Designing a minibinder against very short patch repair endonuclease

The target was very short patch repair endonuclease: MDVFSPEKRSQVMSRIRSKDTKPEKIIRSILHKLGFRFRINRKDLPGKPDIVLPKYKTVIFVHGCFWHQHEGCKYAVMPKSNTNYWKPKLTKNVDRDKLNVKRLNEIGWNVLTIWECQIPTITKSPQIIEGKIKKEIY

The starting binder was: DEFSEEEEKIMLADMLYHTASDFKKKVKARKGYSKKEIDEIAERMSDAILEILDKAPDDYHALEIINAAKDKMKEMLDELQ

Predicted structure:
């Protein structure tokens, strides 16, 4: 049952716009304003983390809640239709994420995951991410 | 080897295609519509999905688009006799 003609399928694809400001760019801007030095594009590390902070031996992943299945998040509800296609793909992301964290921990990196749904809160209160990176203990 | 932006777009599109396919199946189950009428009703769902995408904000979440399509499907099913 093909409801979409080839022409309408092309229109769907063209209308799915790229986001103007990607979540990882927002987090990088916040870190820069806080005075952190960081690297991007460390392809040699497991999972190719979005942000690397060598001073703190910390990597940051910035994850879309749906695509990486943020547990307990309203944006991460598994689709009920066509589960044979989507569930394996989304589950593969979750399993890969867990493996990457394990691998990074094994070679001495702390792993911080920032979920897209958390970005508004972090933007209002940047000290949240600063505290997690610096691991301030009293 | 991670989800690229292009793969995310393809997955979202496929979810929207399946929503429209599910709509057409449910219209068929209602009885009383010719094949032509079913095709015309289903085409209106495809047009509604295009409109949802046109109106989506630049910072959309994928699930919000999927849910908008599902809500539109329910609305259109409720309007059928």
């Amino acid at each position: 049952m093909d409801v979409f003609s080839p022409e309408k399928r092309s229109q769907v694809m063209s209308r799915i716009r790229s986001k103007d400001t990607k979540p990882e760019k927002i987090i990088r801007s916040i870190l820069h304003k806080l005075g952190f030095r960081f690297r991007i594009n460390r392809k040699d590390l497991p999972g190719k983390p979005d942000i690397v902070l060598p001073k703190y031996k910390t990597v940051i992943f910035v994850h879309g809640c749906f695509w990486h299945q943020h547990e307990g998040c309203k944006y991460a509800v598994m689709p009920k239709s066509n589960t044979n296609y989507w569930k394996p793909k989304l589950t593969k992301n979750v399993d890969r994420d867990k493996l990457n964290v394990k691998r990074l921990n094994e070679i001495g990196w702390n792993v911080l995951t920032i979920w897209e749904c958390q970005i508004p809160t972090i933007t209002k209160s940047p000290q949240i991410i600063e505290g997690k990176i610096k691991k301030e203990i009293y | 080897d991670e989800f690229s932006e292009e793969e995310e777009k393809i997955m979202l599109a496929d979810m929207l295609y399946h929503t429209a396919s599910d709509f057409k199946k449910k219209v068929k189950a209602r009885k009383g519509y010719s094949k032509k009428e079913i095709d015309e009703i289903a085409e209106r769902m495809s047009d509604a999905i295009l409109e949802i995408l046109d109106k989506a904000p630049d910072d959309y979440h994928a699930l919000e688009i999927i849910n908008a399509a599902k809500d539109k499907m329910k609305e259109m099913l409720d309007e059928l006799q």

Every structure described here, and every gain, loss or neutral effect, was a computational estimate rather than a measurement.

1. The K9L+Y17S variant was predicted to have far lower affinity than the starting binder, which remained the template. On the binder's first helix, K9 had lain against target I16 and hydrogen-bonded to S18, while Y17 had covered target F4, R9 and V12 and bonded to the R9 backbone. The variant could not be placed reliably on the target. Leucine has no side-chain hydrogen bond to offer and serine has little reach, so either change could have been responsible.

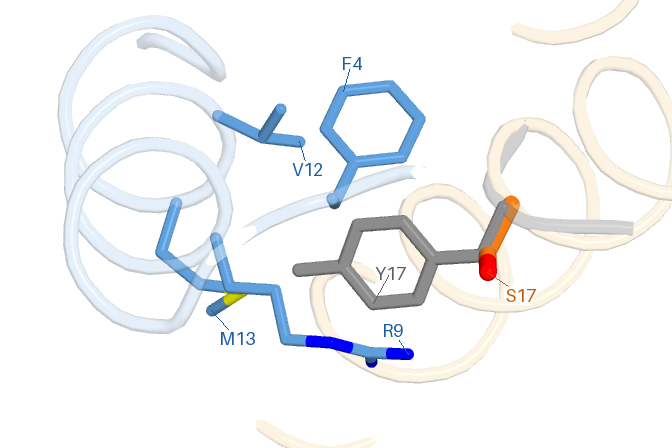
Y17S, with the variant laid onto the template's pose, showing the old side chain in gray, the new one in orange and target F4, R9, V12 and M13 in blue. Throughout, dashed lines are the polar contacts of just the one model drawn; the discussion ignores those that don't recur across predictions.

2. E43K+L53F appeared highly detrimental to predicted binding and was dropped. On the second helix, binder E43 had formed a salt bridge with target K8, and binder L53 had nestled among target V12, R15 and I16. No trustworthy complex emerged. Lysine may have repelled target K8, or the rigid phenyl ring may have fitted poorly in the leucine's place.

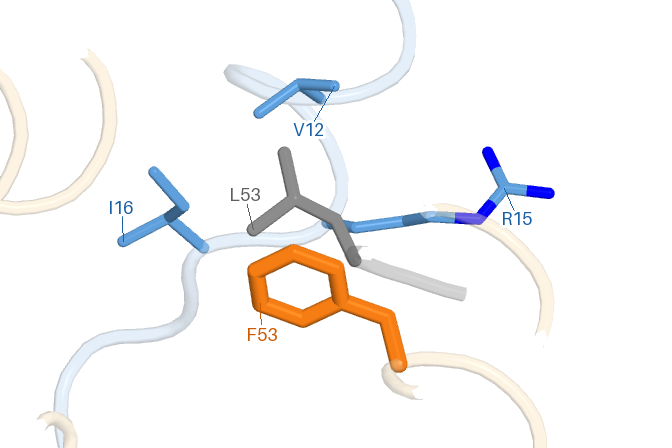
L53F beside target V12, R15 and I16.

3. S21N came out essentially flat in predicted affinity, so the template stayed. The first-helix serine had only grazed target V3, whereas asparagine hydrogen-bonded to its backbone. A bond at the rim of an interface competes with water, which may be why this one brought no clear gain.

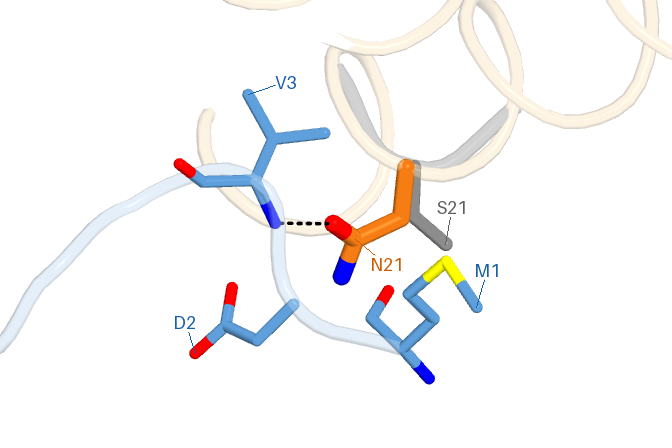
S21N near target M1, D2 and V3, with the old binder laid onto the new pose.

4. K70L gave a likely better binder in the prediction and became the template. The lysine, on the third helix, had found no consistent partner, but leucine rested against target K80 and S81, plausibly burying more nonpolar surface along that loop. The first helix also changed partners: binder E5 and K9 lost their hydrogen bonds to target S18, E5 came up against target E24, and binder E6 paired with target R17. The benefit therefore need not have been purely local.

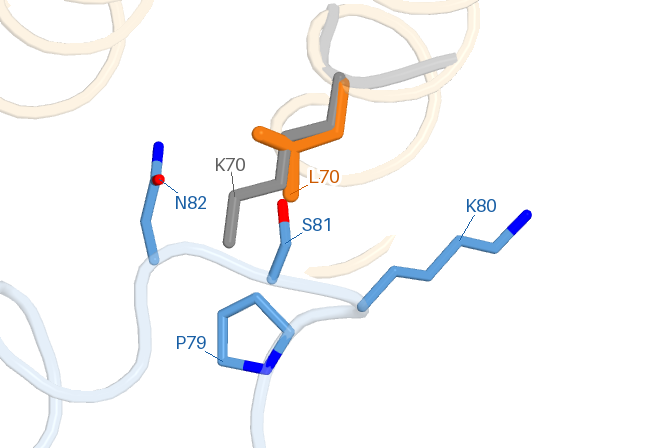
K70L near target P79, K80, S81 and N82, with the old binder laid onto the new pose.

5. With E2L in the binder, the complex was expected to be more stable, and the change was kept. In the template, this glutamate in the N-terminal loop had made a salt bridge with target K48. Leucine instead leaned on target R96, while binder L70 picked up target P79 and binder M15 traded target F66 for K89. Packing against the aliphatic stem of an arginine may have been worth more than an ion pair between loops.

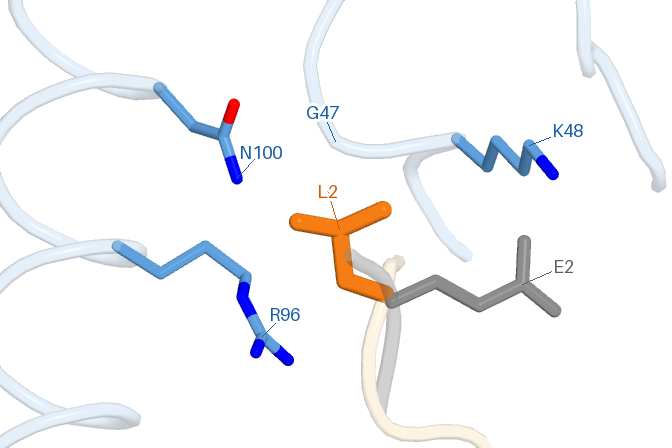
E2L with target G47, K48, R96 and N100.

6. For D1W+H61I, modelled binding deteriorated, and the template was retained. Binder D1 had lain along target G47 and K48 through backbone hydrogen bonding, albeit close to the like-charged D50, whereas tryptophan made no lasting contact. In the loop before the third helix, binder H61 had touched target Y75 and E116, and isoleucine kept only Y75. Either the released terminus or the loss of a polar neighbour for target E116 could explain the decline.

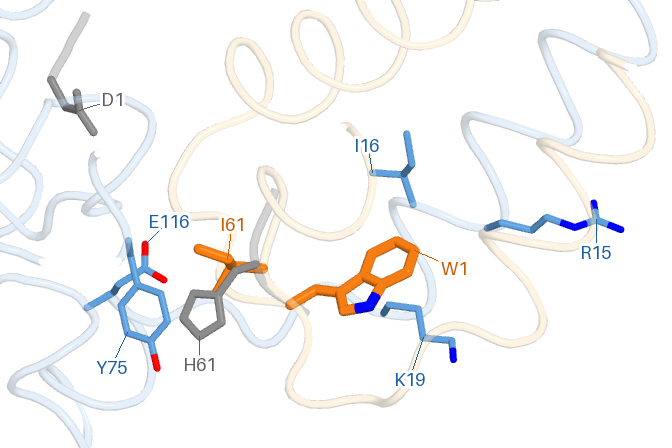
D1W+H61I with target R15, I16, K19, Y75 and E116, the old binder laid onto the new pose.

7. L53N was computed to be a strongly affinity-reducing change and was discarded. Leucine had spanned target V12, R15 and I16, but asparagine reached only I16. This single change suggested that the greasy face of that target helix needed a hydrophobic partner, since an amide is costly to strip of water and gains little from valine or isoleucine.

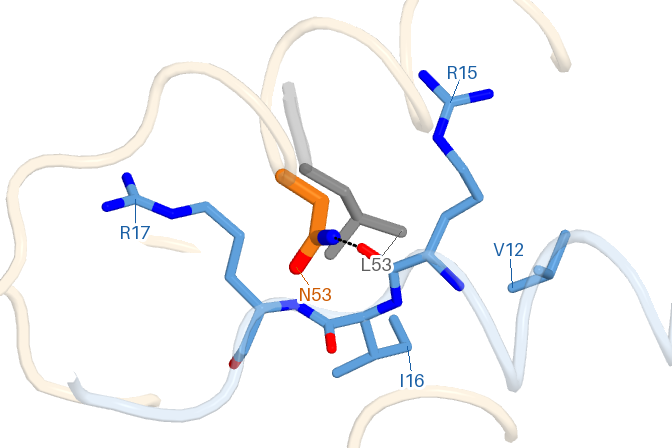
L53N beside target V12, R15, I16 and R17.

8. A13N+M15N looked severely detrimental to binding in the model, and neither change was kept. On the first helix, binder A13 had just brushed target V12, M13 and I16, while binder M15 had lain against target W67, W86 and K89. The variant had no dependable pose to inspect. Flexible methionine suits tryptophan surfaces, making its loss a reasonable suspect, but the amide at position 13 would also have faced hydrophobic neighbours.

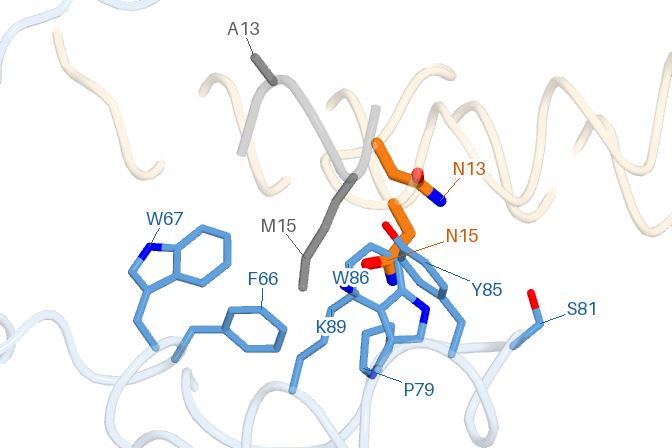
A13N+M15N laid onto the template's pose, with target residues including F66, W67, W86 and K89.

9. D54L registered as level in predicted affinity and was not adopted. At the end of the second helix, the aspartate's salt bridge to target R15 disappeared, but leucine preserved both the packing on R15 and the backbone hydrogen bond to target K19. Binder L50 also gained a backbone bond to target R15. The charge thus seemed replaceable when the surrounding contacts held.

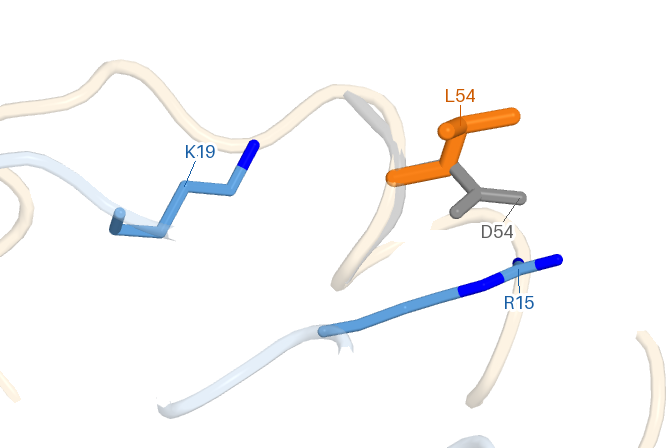
D54L beside target R15 and K19.

10. E6K+K9L made a far poorer predicted binder than the template and was set aside. Binder E6 had paired with target R17, and binder K9 had lain across target I16 and R17 while pairing with D20. The variant's placement was too uncertain to read, but the changes removed both complementary charges and may have set a lysine against an arginine. K9L had now featured in two large losses, although never alone.

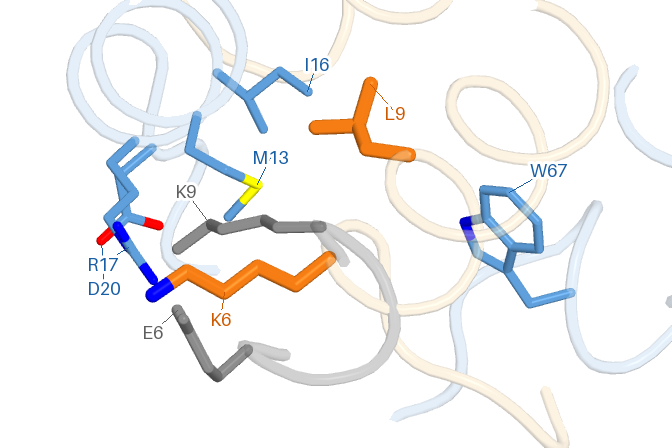
E6K+K9L laid onto the template's pose, with target M13, I16, R17, D20 and W67.

11. With A20S+S46V, the complex was expected to be about as stable as before, so the template stood. On the first helix, serine at position 20 kept alanine's contact with target F4 but lost V3. On the second, valine at 46 gave up serine's hydrogen bond to target K8 and packed against V3, F4 and K8. The two changes may have offset each other, or each may have mattered little.

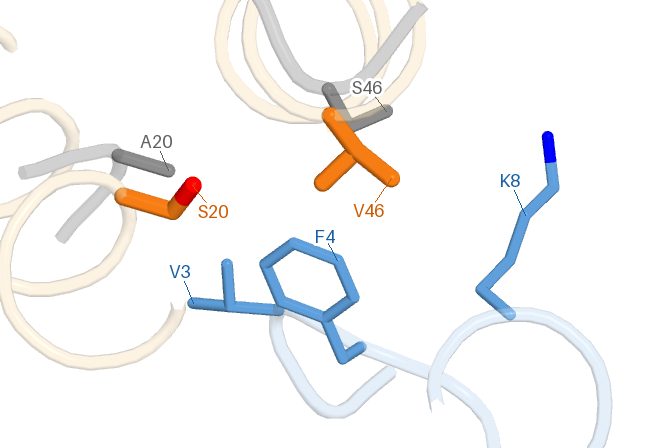
A20S+S46V around target V3, F4 and K8.

12. For F3L+D59G, predicted binding improved, and both changes entered the template. Binder F3 had packed against target W67, H68 and N93, whereas leucine merely skimmed H68, which did not explain a gain. In the loop after the second helix, binder D59 had scarcely reached target T21, but glycine formed a main-chain hydrogen bond with the backbone of target K19. Glycine's flexibility may have allowed that approach, though its contribution was not isolated.

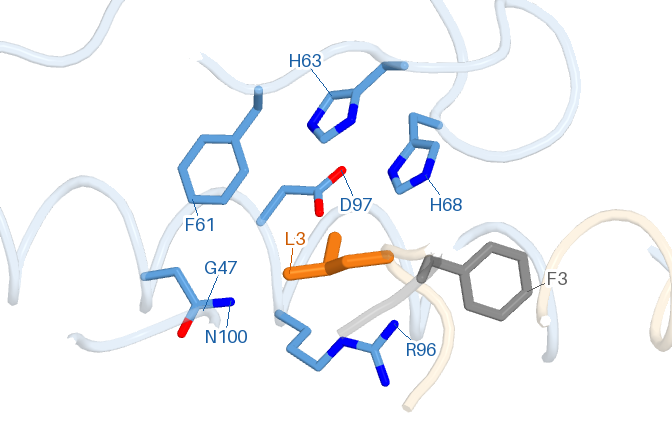
F3L with target residues including F61, H63, H68 and R96.

13. Y17Q+Y60Q was predicted to enhance affinity and was carried forward. At binder position 17, glutamine gave up tyrosine's packing on target R9 and V12, retained F4, and hydrogen-bonded to target D2 and R9. An amide both donates and accepts, which plausibly suited these oppositely charged neighbours. Nearby, binder D14 gained a salt bridge to target R9, and binder A13 met target M13. In the binder's loop, Q60 lost the contact Y60 had made with target K19. The contacts pointed toward position 17, but the two changes were not separated.

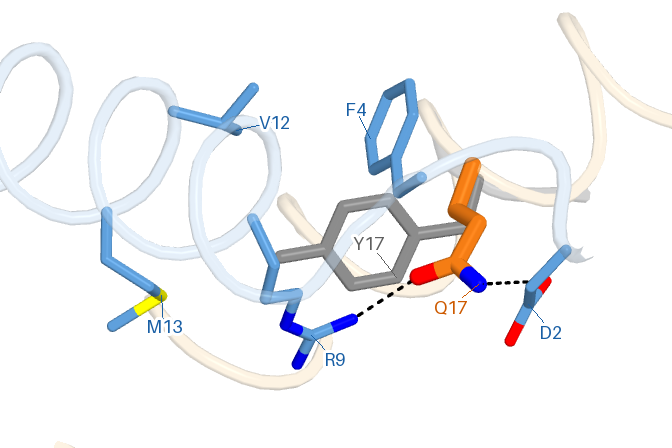
Y17Q among target D2, F4, R9, V12 and M13.

14. E5R+D58K appeared detrimental to computed binding and was not kept. Early in the first helix, binder E5 had sat near the acidic target D20 and E24 while bonding to the E24 backbone. Arginine made salt bridges with target E24 and E116, and lysine at 58, a loop position previously almost out of contact, paired with target D20. However, binder E6 lost its bridge to target R17, and binder E8 lost its hydrogen bonds to target G64 and H68. These losses may have outweighed the new ion pairs.

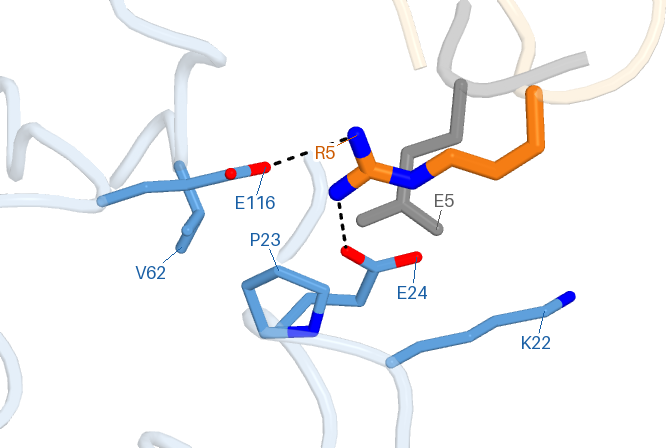
E5R with target K22, P23, E24, V62 and E116.

15. A42G read as flat in predicted affinity, leaving the template in place. Neither residue at this second-helix position engaged the target consistently, which probably explained the indifference. The loss of the contact between binder L70 and target S81 had no evident cost.

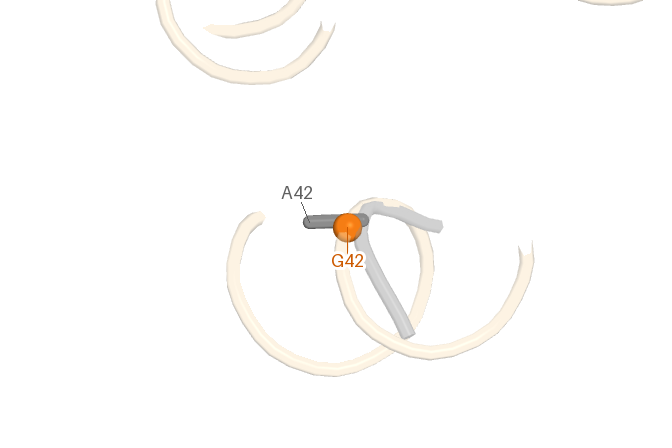
A42G, with no target residue close enough to be drawn.

16. Q17E yielded a much poorer predicted binder than the template and was rejected. Glutamate formed a salt bridge with target R9 and bonded to the backbone of target V3 and F4, but it put a negative charge beside target D2, where glutamine had made a hydrogen bond. Binder E5 also shifted from target E24 toward S18. Repulsion and the cost of partly burying a carboxylate plausibly outweighed the new bonds.

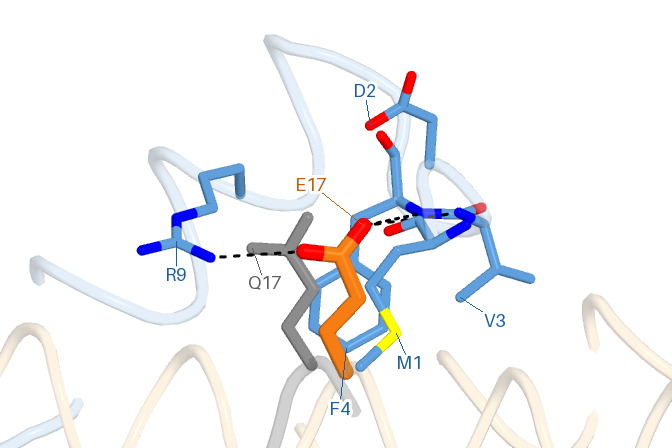
Q17E among target M1, D2, V3, F4 and R9.

The best design overall was variant 13, which carried E2L+F3L+Y17Q+D59G+Y60Q+K70L and was predicted to bind far better than the start, with a confidently modelled interface. Its sequence was: DLLSEEEEKIMLADMLQHTASDFKKKVKARKGYSKKEIDEIAERMSDAILEILDKAPDGQHALEIINAALDKMKEMLDELQ

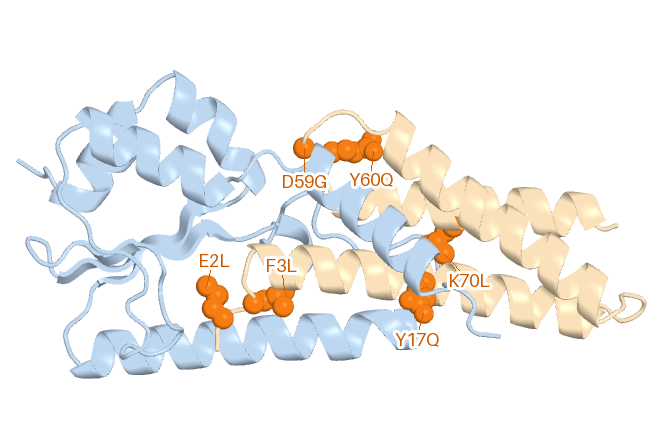
The whole final complex, with the target in pale blue, the binder in pale orange and the side chains that differ from the start as orange spheres.

Taken together, the predictions favored hydrophobic side chains at the heart of the interface. The clearest case was binder L53 against target V12, R15 and I16, with less direct support for binder M15 against target W67 and W86. Leucine also helped at binder position 70, against target K80 and S81, and at position 2, which ended up against target G47, F61, H63 and H68.

Among the polar positions, the predictions favored a neutral hydrogen-bonding residue at binder 17, between target D2 and R9. The best design also had G59 beside the backbone of target K19, and kept binder E6 and K9 opposite target R17 and D20, E43 opposite target K8, and H61 beside target Y75 and E116, although the evidence for these came from paired changes. Binder positions 21, 42 and 54 tolerated the changes tried, as did 20 and 46 together.

The predictions argued most directly against asparagine at binder 53 and a negative charge at 17. They also suggested caution over polar residues at 13 and 15, a bulky ring at 53, and new salt bridges that come at the expense of established contacts.